The target was a bacterial ester cyclase: MERFTSEFLPTGDPALARKFISPDVVMHFGGGTQQGRDMYLGIVAANMKAFPDLKWTVEDMRAEGDTVAIRYTMTGTHEGPFAGVEATGRAIRAESMAFYRLAHGKIVEERAQLDMLSILQQMGAIPAP

The starting binder was a nanobody of 119 residues: EVQLVESGGGLVQPGGSLRLSCAASGFTFSIYDMSWVRQAPGKGLEWVSYIISVVDFANYADSVKGRFTISRDNSKNTLYLQMNSLRAEDTASYYCARDLYYGQYVLVWGQGTLVTVSS

The predicted pose of the binder on its target:
Amino acid sequence: MERFTSEFLPTGDPALARKFISPDVVMHFGGGTQQGRDMYLGIVAANMKAFPDLKWTVEDMRAEGDTVAIRYTMTGTHEGPFAGVEATGRAIRAESMAFYRLAHGKIVEERAQLDMLSILQQMGAIPAP
Amino acid sequence: EVQLVESGGGLVQPGGSLRLSCAASGFTFSIYDMSWVRQAPGKGLEWVSYIISVVDFANYADSVKGRFTISRDNSKNTLYLQMNSLRAEDTASYYCARDLYYGQYVLVWGQGTLVTVSS
């Protein structure tokens, strides 16, 4: 998992995706499920267009059996459309948590939560408390 | 006022084709991801297809892969679903939805358009 976070996540490189991600990967994002390595790449590319300086910092990592849990800090500058919000130029910092299930050295399932409310508040799209 | 209005539903024979349209207004269509969702009579909602706004990519439920194509025309603020090789199990009300983040916070829906696939 460390090479996935250090090599793939910063780049969204399709060649690295083939190394770390199953073609049949299943992704769970709060209320929706997406599938396929190509969709995984599409999601990463969309996030990188919204935040070209996007960075995922590993804050905590736990593993048991075939499962790895990671807590990230996501940082970036809002320079492209994201979640229906045009670029604001604002810096954002949000927490994310993900569970990864591995098979044959590749990610076959990801279940993740991104603090979307905080991101929307930081972008000025909804009121902060 | 945010609105989504579906059209293009109707009665069609098995094996036939239909093209659904979703006219969007009251928001910046080009920067939102969009989806199609359907509800068969007496059944729950089923996600059909998703299209990402900022990259050229779409995804489909296994039940419709190879038969349905989602597309959008940002100059017309319109989302489309081309449905080919229709089957009786495709009978449903079809809804377009404005998607926030891959199925998360889907808060705006159209009124639906009914598709009936029957001999």
């Amino acid at each position: 998992m460390e090479r996935f976070t250090s090599e793939f996540l910063p780049t969204g490189d399709p060649a690295l995706a083939r190394k770390f991600i199953s073609p049949d990967v299943v992704m769970h994002f709060g209320g929706g499920t997406q599938q396929g390595r190509d969709m995984y790449l599409g999601i990463v590319a969309a996030n990188m267009k919204a935040f070209p300086d996007l960075k995922w910092t590993v804050e905590d990592m736990r593993a048991e059996g075939d499962t790895v849990a990671i807590r990230y800090t996501m940082t970036g500058t809002h320079e492209g459309p994201f979640a229906g919000v045009e670029a604001t130029g604002r810096a954002i910092r949000a927490e994310s948590m993900a569970f990864y299930r591995l098979a044959h050295g590749k990610i076959v399932e990801e279940r993740a939560q991104l603090d979307m409310l905080s991101i929307l508040q930081q972008m000025g799209a909804i009121p902060a408390p | 006022e945010v609105q989504l209005v579906e059209s293009g539903g109707g009665l069609v024979q098995p094996g036939g084709s239909l093209r659904l349209s979703c006219a969007a207004s009251g928001f910046t269509f080009s920067i939102y991801d969009m989806s199609w969702v359907r509800q068969a009579p007496g059944k729950g909602l089923e996600w059909v297809s998703y299209i990402i706004s900022v990259v050229d990519f779409a995804n489909y439920a296994d039940s419709v892969k190879g038969r349905f194509t989602i597309s959008r025309d940002n100059s017309k603020n319109t989302l489309y679903l081309q449905m080919n090789s229709l089957r009786a199990e495709d009978t449903a009300s079809y809804y377009c939805a404005r998607d926030l983040y891959y199925g998360q916070y889907v808060l705006v829906w159209g009124q639906g358009t009914l598709v009936t696939v029957s001999s």

Let's begin with the site, numbering each chain sequentially rather than by an antibody scheme. The binder's CDR2 lay along a helical stretch of the target, from M39 to K49. CDR1 rested on the target loop running from P81 to E86, while CDR3 reached hydrophobic target residues including F29, F82, L114 and M116. Every structure and binding outcome here was computed, not measured.

## Candidate 1: F57V

The binder with F57V was predicted to bind more avidly than the starting design. In CDR2, the phenylalanine had touched target D38 and M39; valine kept M39 and traded D38 for G42. Glycine has no side chain, so a compact residue may have settled closer to the helix there. Although binder Y101 lost its hydrogen bond to target N47, this became the current lead.

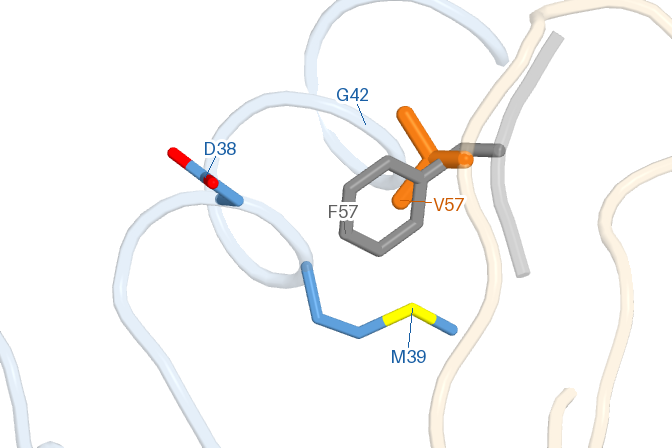
F57V beside target D38, M39 and G42, with the old side chain gray, the new one orange and target residues blue. Only one of the repeated predictions is pictured each time, with dashes for its possible hydrogen bonds; the discussion ignores those that don't recur across predictions.

## Candidate 2: I52Y+Y102M

When it came to I52Y+Y102M, predicted binding got far worse. Binder I52 had covered target M39, G42 and I43, and Y102 in CDR3 had met target F29, M39 and I43. The variant could not be placed reliably. Crowding at 52 or losing the ring at 102 could each have been responsible.

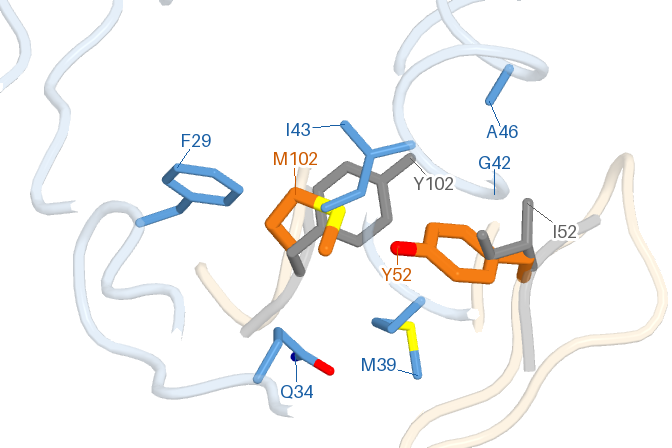
I52Y+Y102M near target F29, M39, G42 and I43.

## Candidate 3: R98P

Once R98P was introduced, modelled binding weakened. Neither residue made steady target contact from this position at the base of CDR3. Elsewhere, binder Y105 lost target M116, while binder W47 gained target Q34. Proline restricts the backbone, so it may have acted indirectly by reshaping the loop.

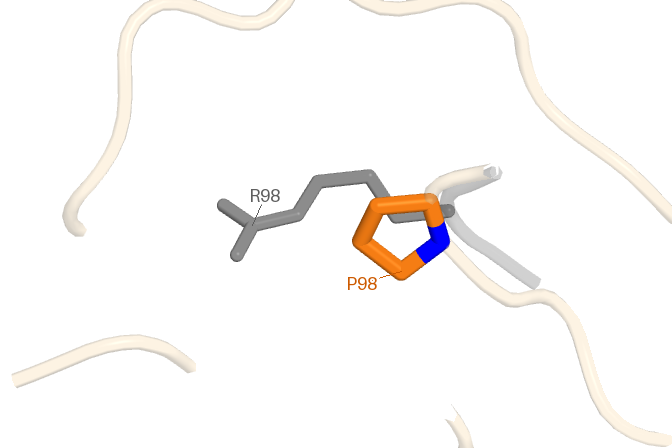
R98P, with no target residue close enough to draw.

## Candidate 4: I52V+R98P

With I52V+R98P installed, the nanobody was predicted to be a far inferior binder to the current lead. No dependable pose emerged. Since the drop exceeded that for R98P alone, shortening binder I52, which had rested on target M39, G42 and I43, probably added to the damage.

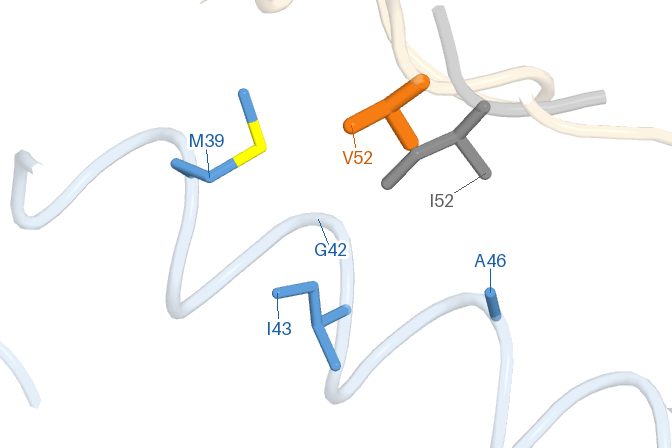
I52V beside target M39, G42, I43 and A46.

## Candidate 5: V54Y

Carrying V54Y, the binder was computed to be much weaker than the current lead. In CDR2, V54 had nestled against target A46, K49 and P81, its backbone hydrogen-bonded to K49. Tyrosine left the complex without a trustworthy arrangement, perhaps because the space between helix and loop could not take a large ring.

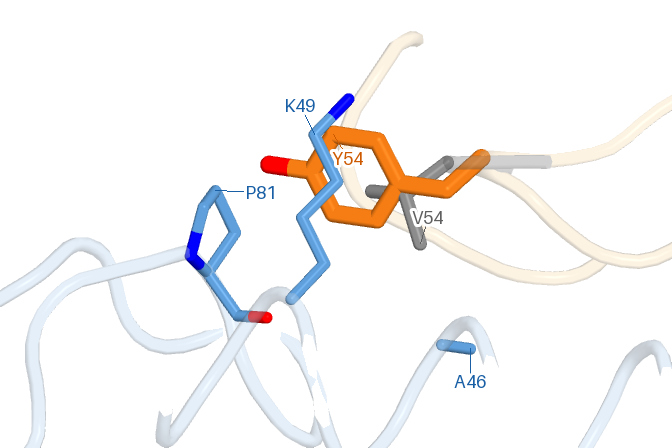
V54Y among target A46, K49 and P81.

## Candidate 6: Y32A+I52V

As for Y32A+I52V, the prediction was looser binding. In CDR1, alanine gave up the tyrosine's contact with target G84. At binder position 52, valine held target M39 but lost G42 and I43. Contacts returned between binder L100 and target A83, and between binder Y101 and target N47, but apparently did not compensate. The two mutations' effects could not be separated.

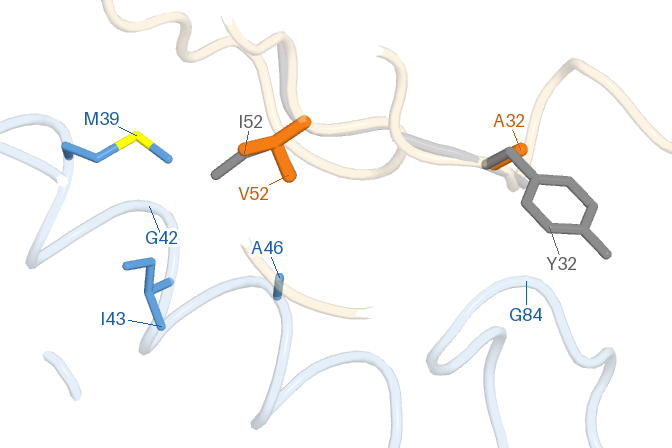
Y32A+I52V with target M39, G42, I43 and G84.

## Candidate 7: L100Y

The binder with L100Y was expected to bind less avidly than the current lead. In CDR3, L100 had only grazed target A83 and G84, and the tyrosine variant gave no reliable pose. Such faint contacts left the loss unexplained.

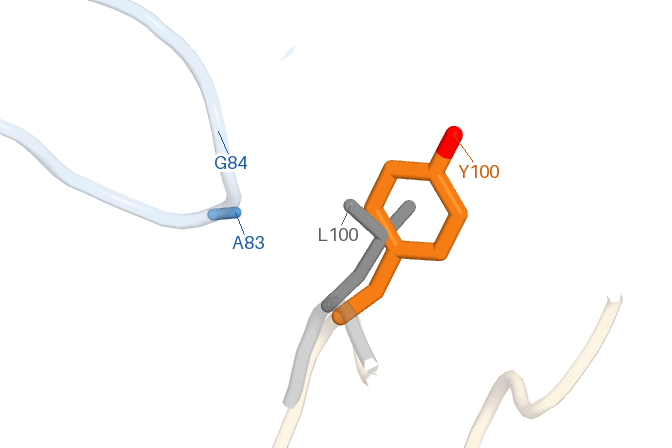
L100Y near target A83 and G84.

## Candidate 8: Y32A+Y50L

Now, when it came to Y32A+Y50L, predicted binding got far better. Binder A32 merely brushed target G84, where tyrosine had packed, and L50 in CDR2 kept the old contact with target M39. Around them, framework W47 gained target G32 and Q34, and binder I31 regained target V85. Binder I52 lost target G42 and I43, and binder N59 lost its hydrogen bond to target Q34.

Leucine may have suited the flexible, nonpolar methionine while letting the framework approach. Neither mutation was tested alone, however, so the credit went to the pair. Both joined F57V in the current lead.

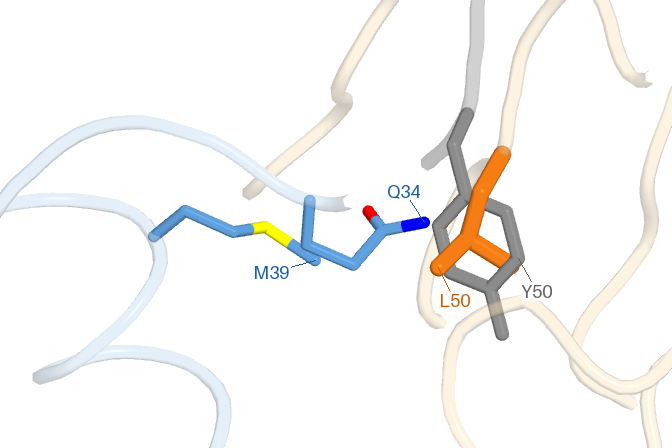
Y50L beside target Q34 and M39.

## Candidate 9: I52L

When I52L was introduced, modelled binding stayed about the same. Both residues rested against target M39, and their matching size and greasiness probably made them interchangeable. The current lead kept I52.

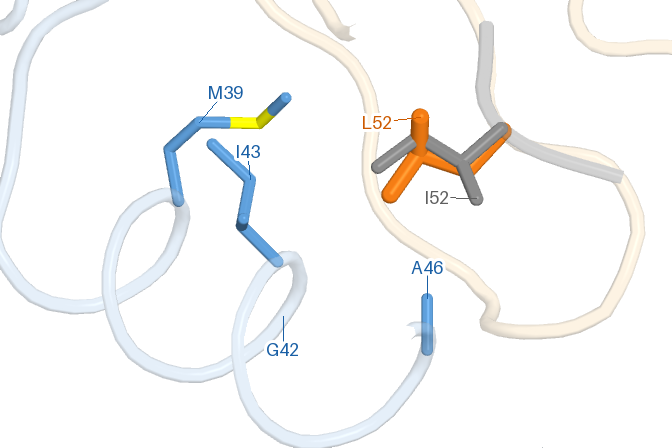
I52L beside target M39, G42, I43 and A46.

## Candidate 10: V55S

With V55S installed, the prediction was for a greatly inferior binder. In CDR2, V55 had lain across target G42, A45, A46 and K49, whereas serine held no steady contact. Neighbouring binder V54 also lost target P81 and its backbone hydrogen bond to K49, and binder Y102 lost target A46. A small polar group was probably a poor cover for this largely nonpolar helix face.

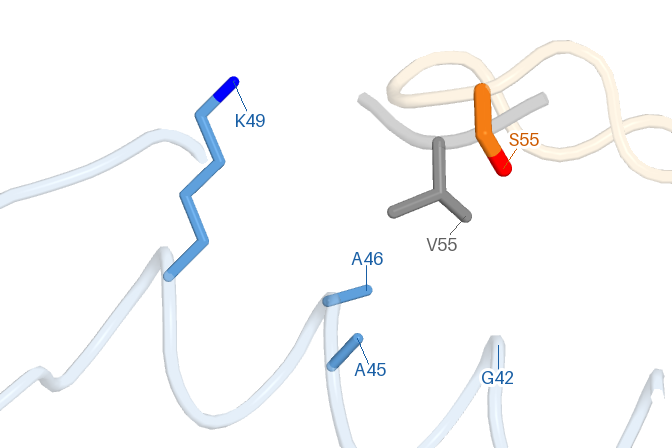
V55S against target G42, A45, A46 and K49.

## Candidate 11: N59R

Carrying N59R, the binder was predicted to be far weaker than the current lead. In CDR2, N59 had touched target Q34 and M39 and hydrogen-bonded to the backbone of Q35. The variant had no convincing pose; arginine was plausibly too long to reproduce that close-range bond.

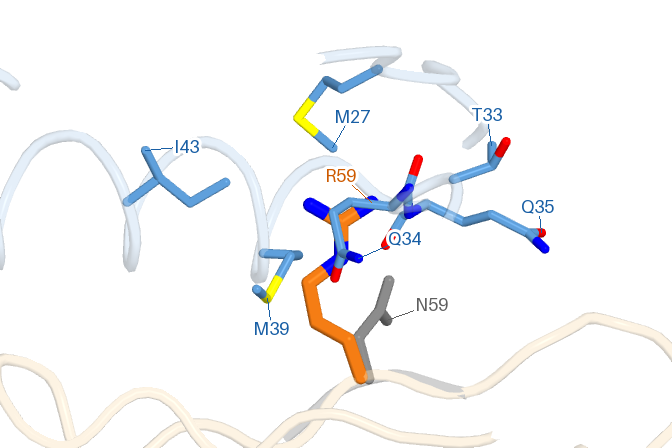
N59R laid onto the earlier design's pose, near target Q34, Q35 and M39.

## Candidate 12: Y102S

As for Y102S, computed binding was much looser. In the current lead, Y102 had packed against target F29, I43, A46 and N47, with a hydrogen bond to N47. With serine, the binder's placement became uncertain. Serine kept a hydroxyl but presumably lacked the ring's reach and nonpolar surface.

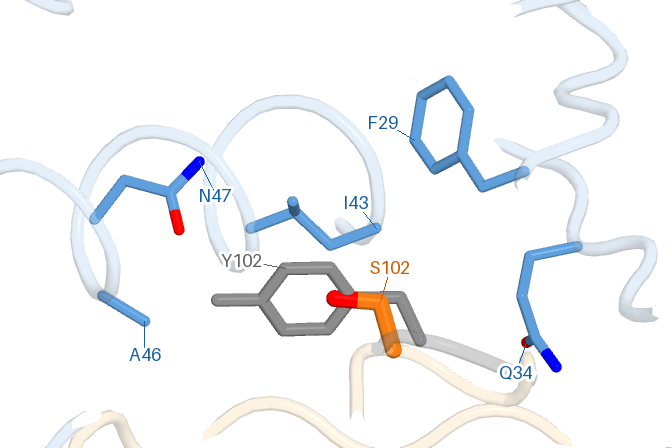
Y102S among target F29, I43, A46 and N47.

## Candidate 13: R98G

The binder with R98G was expected to bind far less avidly than the current lead. Binder R98 had only skimmed target A83 and G84, yet the variant could not be positioned with confidence. Direct contacts explained little. As with proline, the result suggested that arginine helped support the shape of CDR3.

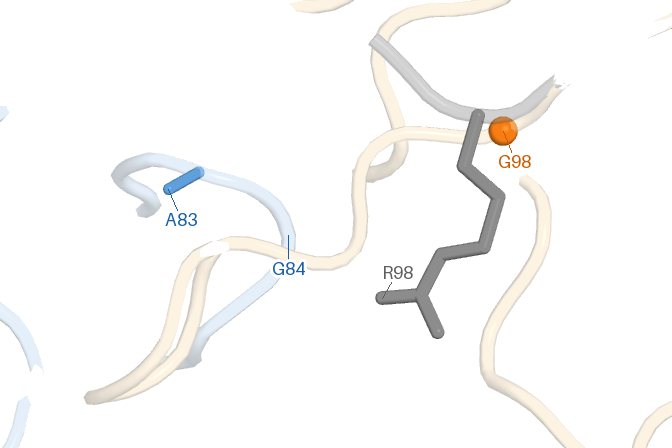
R98G laid onto the earlier design's pose, near target A83 and G84.

## Candidate 14: V57Y

When it came to V57Y, modelled binding got much worse. Valine had touched target M39; tyrosine leaned on target D38 instead, and binder L100 lost target L120. Recall that the original phenylalanine had also reached D38. Both rings seemed to fit this part of the helix less well than valine.

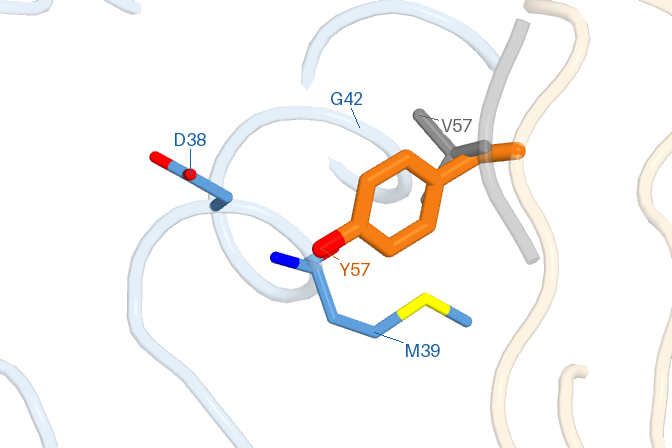
V57Y beside target D38, M39 and G42.

## Candidate 15: A58I+Y101N

Once A58I+Y101N was introduced, predicted binding weakened sharply. In CDR2, A58 had scarcely reached target M39, but Y101 in CDR3 had engaged target F29, F82, L114 and M116 and hydrogen-bonded to N47. No reliable pose remained. Removing the ring from that hydrophobic patch was a plausible cause, though added bulk at 58 could have contributed.

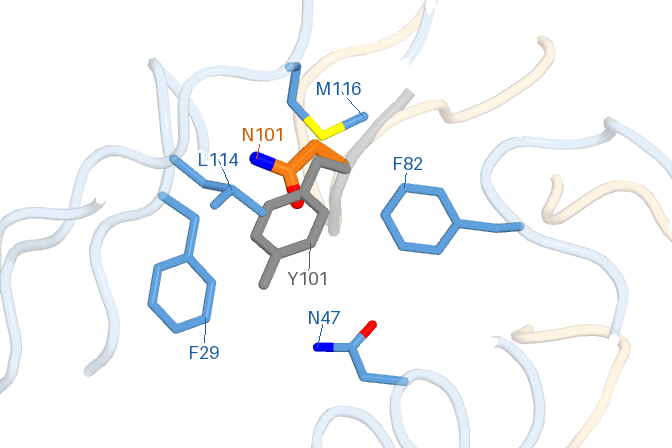
Y101N among target F29, N47, F82, L114 and M116.

## What this target wanted

The best design was candidate 8, carrying Y32A+Y50L+F57V: EVQLVESGGGLVQPGGSLRLSCAASGFTFSIADMSWVRQAPGKGLEWVSLIISVVDVANYADSVKGRFTISRDNSKNTLYLQMNSLRAEDTASYYCARDLYYGQYVLVWGQGTLVTVSS

It was predicted to bind far better than the starting nanobody, with moderate confidence in the modelled interface.

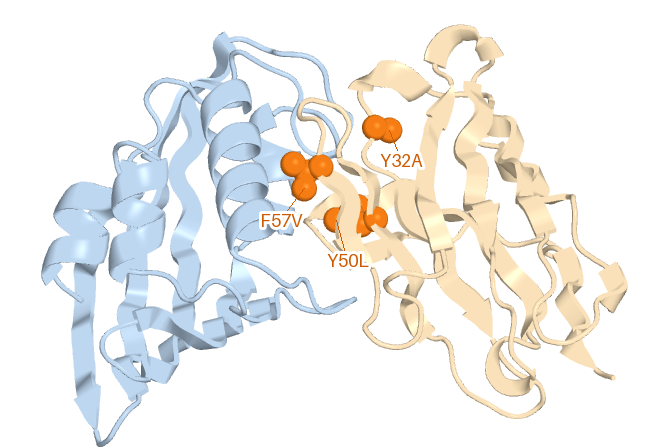
The final complex, with the target pale blue, the binder pale orange and side chains that differ from the start as orange spheres.

So what did the predictions favor? Along the target helix, they favored aliphatic side chains: binder L50, V57 and isoleucine or leucine at 52 around target M39, with binder V54 and V55 near target A46 and K49. The evidence for L50 came only together with A32. In CDR3, they favored keeping Y101 and Y102, which covered hydrophobic surface and hydrogen-bonded to target N47. At binder position 59, they preferred the short, polar asparagine beside target Q35. Binder I31, W47, D62, G103 and Q104 also contacted target loops, but were never varied.

The predictions disfavored aromatic rings at binder positions 54, 57 and 100, serine at 55 or 102, and arginine at 59. They also disfavored replacing binder R98 with proline or glycine, a reminder that a residue can matter while hardly meeting the target.